# Mutating a minibinder against holo-[acyl-carrier-protein] synthase

The target was bacterial holo-[acyl-carrier-protein] synthase.

Target sequence: MIGIDIVNNKRIERAINKYKSKFLEKIYTKSEIEYCLSKKSYIECLSARFAAKEACIKAIYQHCFIKLKMKQIEIIGKKDEGVTVKIYSKDLDLSSLEIMVSISHEKDCSVAIALITKNN

Starting binder sequence: GDEIVEKAEEKLKKAKNIEEIKEAVEEALKLTVDPDDALFVYVIVMDVFADFDDDDDDEVYEYVRDKMEKYIGIDDDEQ

All structures here were predicted, and every verdict on binding was computed from their interfaces rather than measured.

The first variant, E6D in the binder's helix 1, left predicted affinity about the same. The shorter aspartate kept the salt bridge to target K22, although binder D2 lost its own bridge to that lysine. Either acid seemed adequate, and the starting sequence remained the working design.

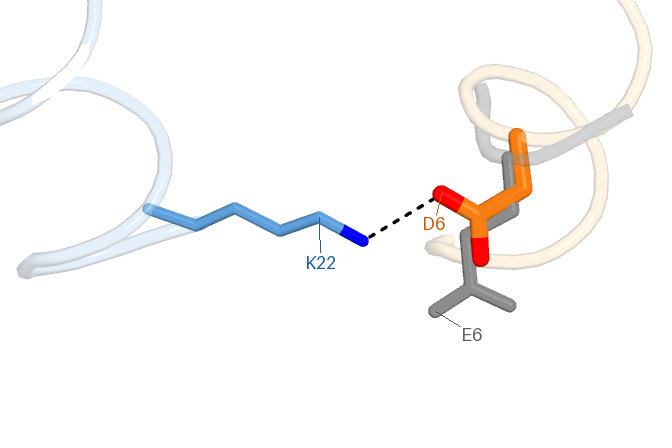
Binder E6D beside target K22, with the old side chain in gray, the new one in orange and the target in blue. In every panel, a dashed line is a polar contact in that particular model; the text goes by what most predictions agree on, which may be fewer bonds.

F40D, in helix 3, was predicted to weaken binding greatly. The phenylalanine had rested against target Y19, K22, F23 and K26, and with aspartate the binder could not be placed reliably. Despite the nearby lysines, this patch probably needed a large nonpolar surface more than a charge.

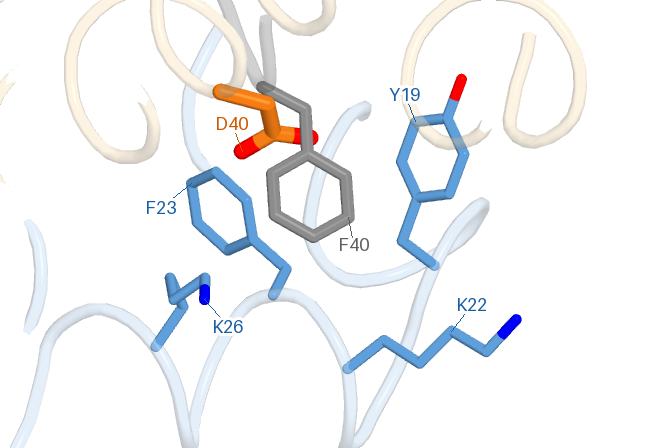
F40D laid onto the earlier design's pose, with target Y19, K22, F23 and K26.

With L39A and V43T, also in helix 3, predicted affinity decreased sharply and the binding mode became uncertain. Binder L39 had touched target R11, I12 and F23, while V43 had met target I27 and F50. Both mutations reduced hydrophobic surface, a likely cause, though their effects could not be separated.

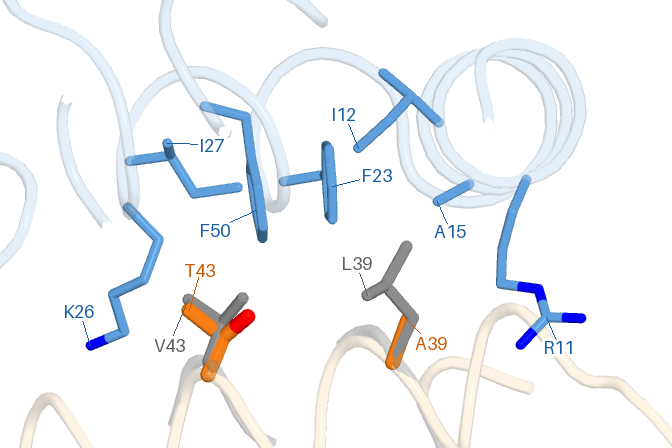
L39A and V43T laid onto the earlier design's pose, with target residues including I12, F23, I27 and F50.

Y42R, in helix 3, was predicted to be harmless. Tyrosine had lain against target E54 and hydrogen-bonded to it, whereas arginine formed a salt bridge. A few contacts appeared elsewhere without a net benefit, and the working design kept its tyrosine.

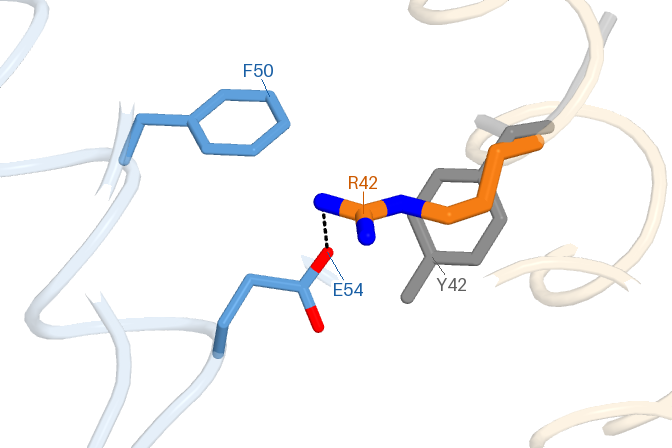
Y42R with target F50 and E54.

Together, E3S near the N-terminus and D58P in helix 4 were predicted to strengthen binding. Position 3 had no lasting target contact before or after. Proline gave up the aspartate's hydrogen bonds to target Y61 but stayed against target F65, while binder L39 reached target F50 and binder I44 reached target K26. Proline may have stiffened the local backbone, but neither mutation was tested alone. Both entered the working design.

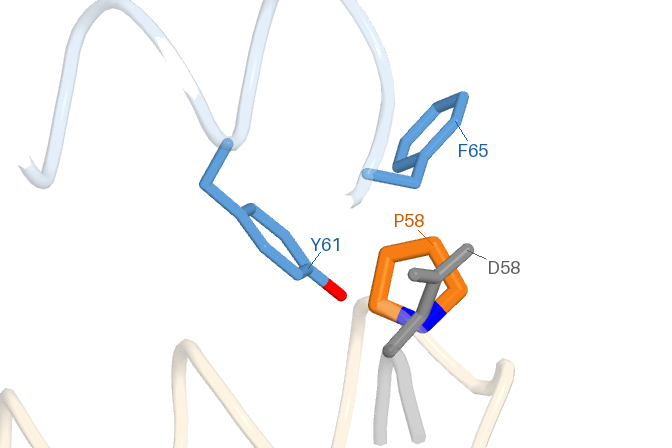
D58P with target Y61 and F65.

Predicted affinity increased with Y71R in helix 4, and it was carried forward. In this background, neither residue engaged the target consistently. Elsewhere, binder P35 met target R14, binder E62 met target Y61, and binder R65 no longer sat close to the like charge of target K58, though other contacts were lost. Any benefit appeared to be indirect.

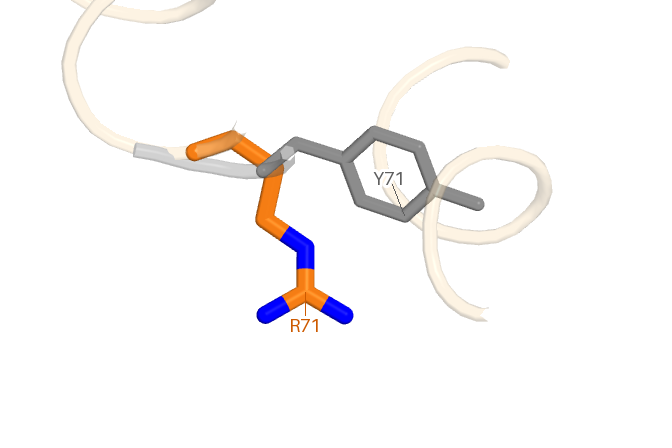
Y71R, with no target residue near enough to draw.

The predicted effect of D53N, in the loop after helix 3, was negative, and the variant was set aside. Neither side chain held on to the target, and only the contact between binder P35 and target R14 disappeared. The contacts offered little explanation.

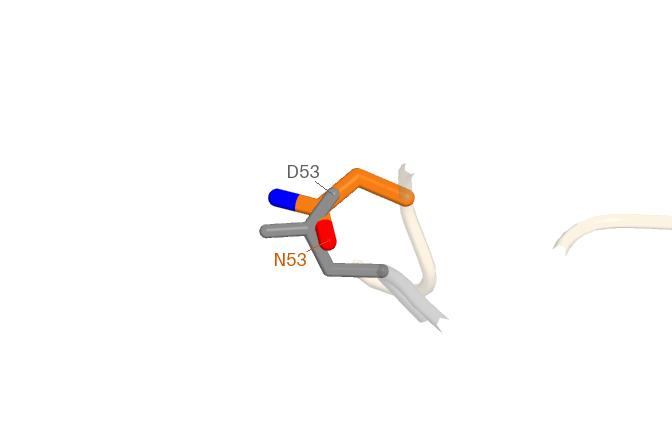
D53N, with no target residue within drawing range.

Y42K was predicted to weaken binding. Lysine formed a salt bridge with target E54, replacing the tyrosine's hydrogen bond and its packing against target F50 and E54. The charge pair apparently did not make up for the ring, so tyrosine stayed.

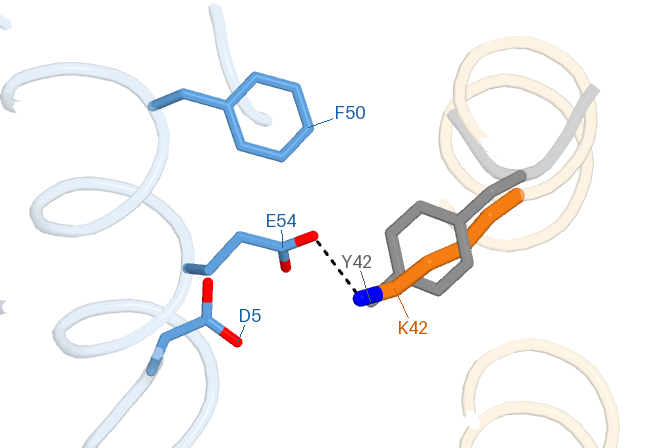
Y42K with target D5, F50 and E54.

The next variant combined V33K, M46E, D47N and D53N, and predicted affinity increased. In helix 3, N47 traded the aspartate's salt bridge to target K26 for hydrogen bonds to the backbone of target K26 and M70, while still touching target K69. Binder M46 had lacked a stable partner, but E46 leaned on target I57, albeit near the like charge of target E54. Loop positions 33 and 53 made no persistent contacts before or after.

The backbone hydrogen bonds were a plausible source of the gain, but no single mutation could be credited. All four joined the working design, including D53N, which had been predicted to be harmful alone.

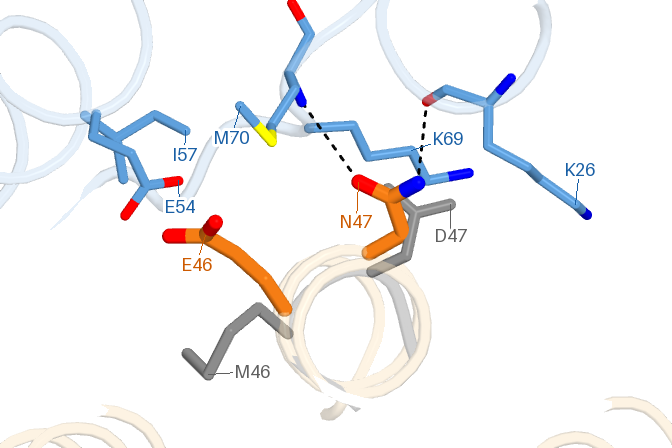
D47N and M46E with target K26, E54, I57, K69 and M70.

E9D, F40I, F49Y and D54S together had a strongly negative predicted effect. In helix 1, D9 preserved the salt bridge to target K26. In helix 3, Y49 stayed against target K67 and added a backbone hydrogen bond, while loop position 54 remained out of contact. Binder I40 still touched target Y19 and F23 but no longer reached K22 or K26. That made the missing ring a reasonable suspect, consistent with F40D, though unproven.

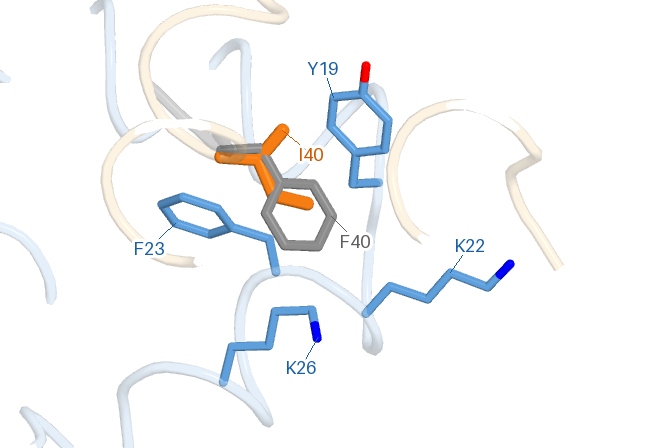
F40I with target Y19, K22, F23 and K26.

D37L, in helix 3, was predicted to be very harmful. Aspartate had made a salt bridge to target K18 and a hydrogen bond to target Y19. Leucine merely rested on that tyrosine, which also lost its contact with binder V5. Nonpolar contact seemed a poor substitute for these polar bonds.

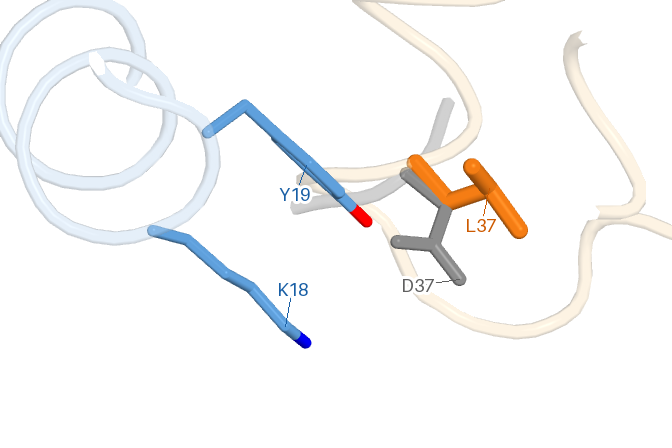
D37L with target K18 and Y19.

Predicted affinity decreased steeply with I44D and A50Y, both in helix 3, and no trustworthy arrangement of the complex emerged. In the working design, I44 had no regular target contact, while A50 nestled against target K67, L68 and K69. Tyrosine may have been too bulky there, or aspartate may have destabilized the helix.

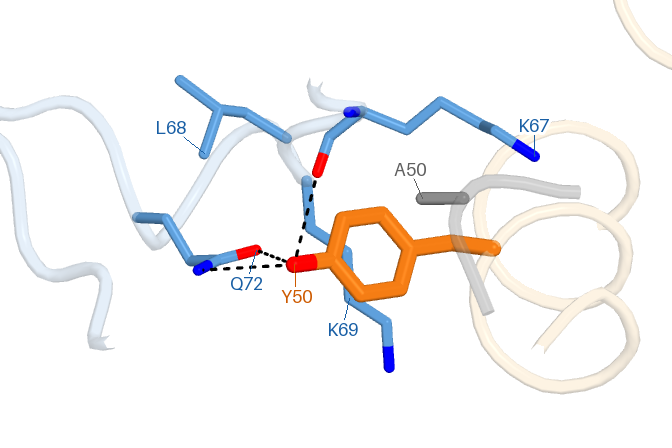
A50Y laid onto the earlier design's pose, with target K67, L68, K69 and Q72.

A variant carrying Y42R, I44L, A50G and Y61L was predicted to weaken binding substantially. Binder R42 formed salt bridges to target D5 and E54 but approached the positive target K58, and L44 gained contact with target K26. However, G50 only grazed the target loop that alanine had fitted against, and L61 in helix 4 lost the tyrosine's contacts with target Y61 and K67. The binder also shifted. Lost packing may have outweighed the new contacts.

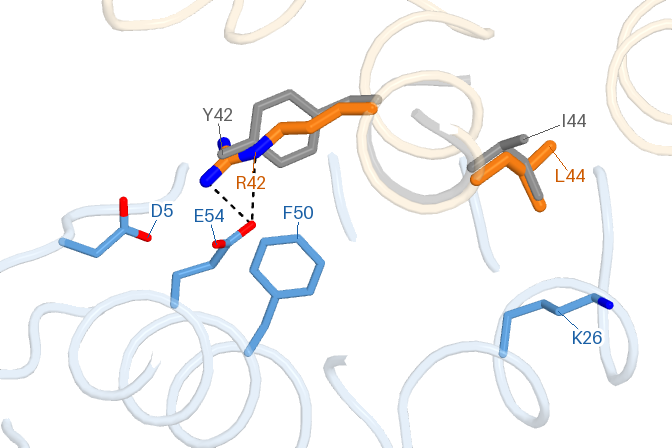
Y42R and I44L with target D5, K26, F50 and E54.

D51S, at the end of helix 3, brought a large decrease in predicted affinity. Aspartate had formed a salt bridge with target K69, which the neutral serine hardly reached. With no other contact changing, this charge pair appeared important.

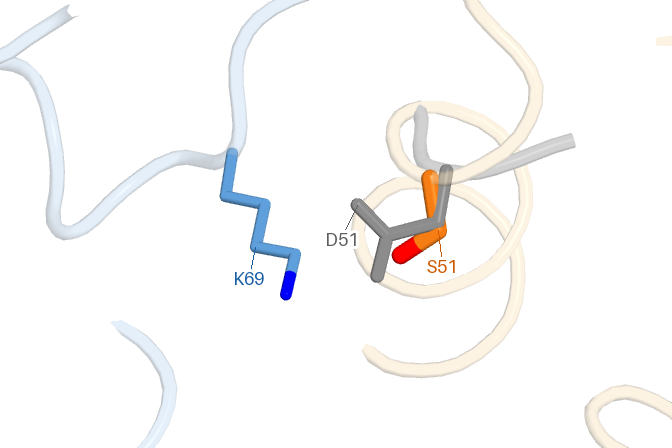
D51S with target K69.

L39F was predicted to be helpful and became part of the working design. Phenylalanine retained the leucine's contacts with target R11, I12, F23 and F50 and added A15. The larger ring probably filled this mostly hydrophobic site better, even though binder V43 lost touch with target M70 and binder I72 lost a backbone hydrogen bond to target R11.

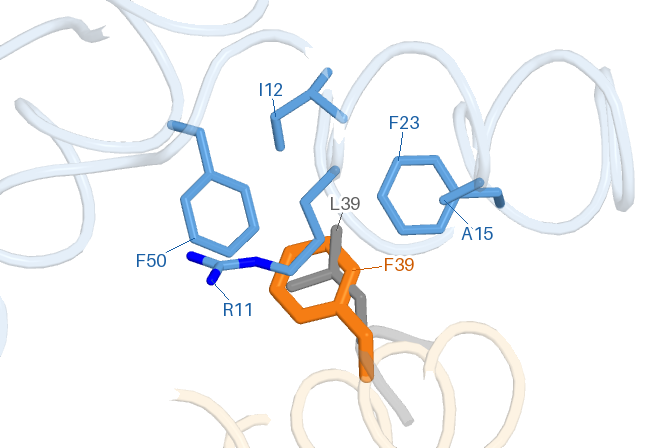
L39F with target R11, I12, A15, F23 and F50.

Y42R was then tried on this working design, and its predicted effect was strongly negative. Arginine again replaced the tyrosine's packing and hydrogen bond at target E54 with a salt bridge, but now binder E46 also lost contact with target I57. The same mutation had been neutral in the starting design, suggesting that its cost depended on the mutations acquired since.

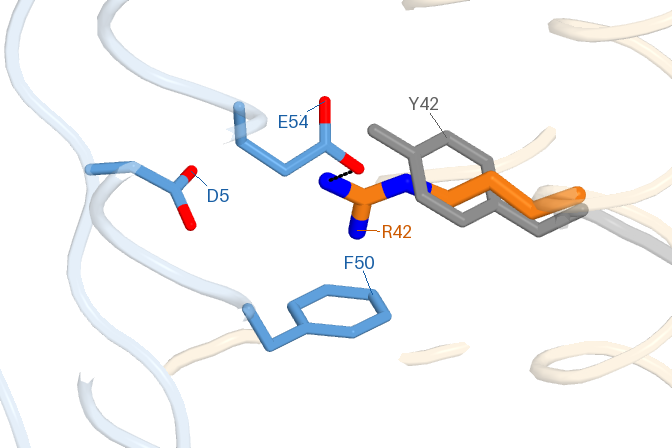
Y42R with target D5, F50 and E54.

Pairing L29A with Y42R was predicted to weaken binding, and neither was kept. Position 29, in helix 2, had no sustained target contact with either side chain, and R42 again swapped the tyrosine's interactions for a salt bridge to target E54. The contacts did not explain why the loss was smaller than with Y42R alone.

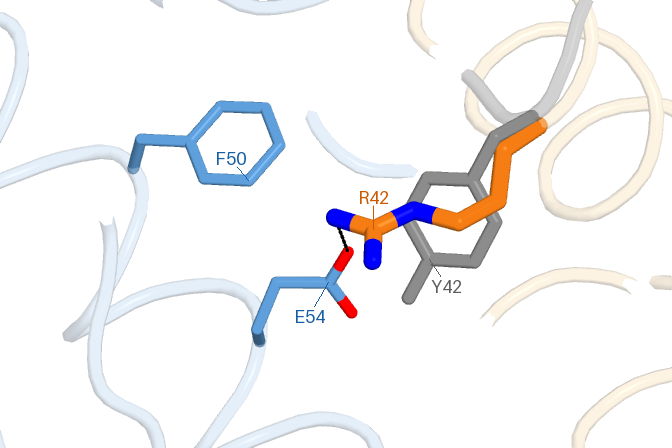
Y42R with target F50 and E54.

The best design overall carried E3S, V33K, L39F, M46E, D47N, D53N, D58P and Y71R. It was predicted to bind far more strongly than the start, with a confidently modelled interface. In this model, binder N53 touched target I66 and K67 and hydrogen-bonded to target D91 and the K67 backbone, contacts it had lacked when introduced.

Final binder sequence: GDSIVEKAEEKLKKAKNIEEIKEAVEEALKLTKDPDDAFFVYVIVENVFADFNDDDDPEVYEYVRDKMEKRIGIDDDEQ

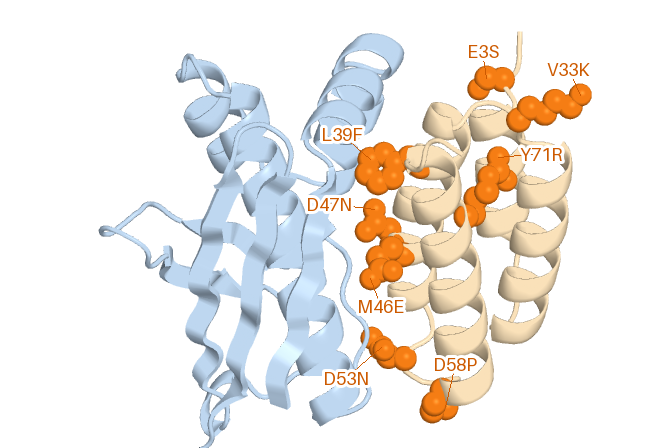
The final complex, with the target in pale blue, the binder in pale orange and side chains that differ from the start as orange spheres.

For this target, the predictions favored a binder whose helix 3 presented a hydrophobic face: phenylalanines at 39 and 40, with valine at 43, covering target I12, Y19, F23, I27 and F50. Around that face they favored acids paired with target lysines, most clearly binder D37 with K18 and binder D51 with K69, while either acid served at position 6. Tyrosine at 42 was the most dependable partner for target E54. With support only from combined mutations, they also favored asparagine at 47 to bond with the target backbone, a small alanine at 50, proline at 58 and an aromatic ring at binder position 61.

The predictions disfavored shrinking the hydrophobic face or making it polar, removing the acids at 37 or 51, and exchanging the tyrosine at 42 for a positive charge, whose salt bridge never came with an increase in predicted affinity.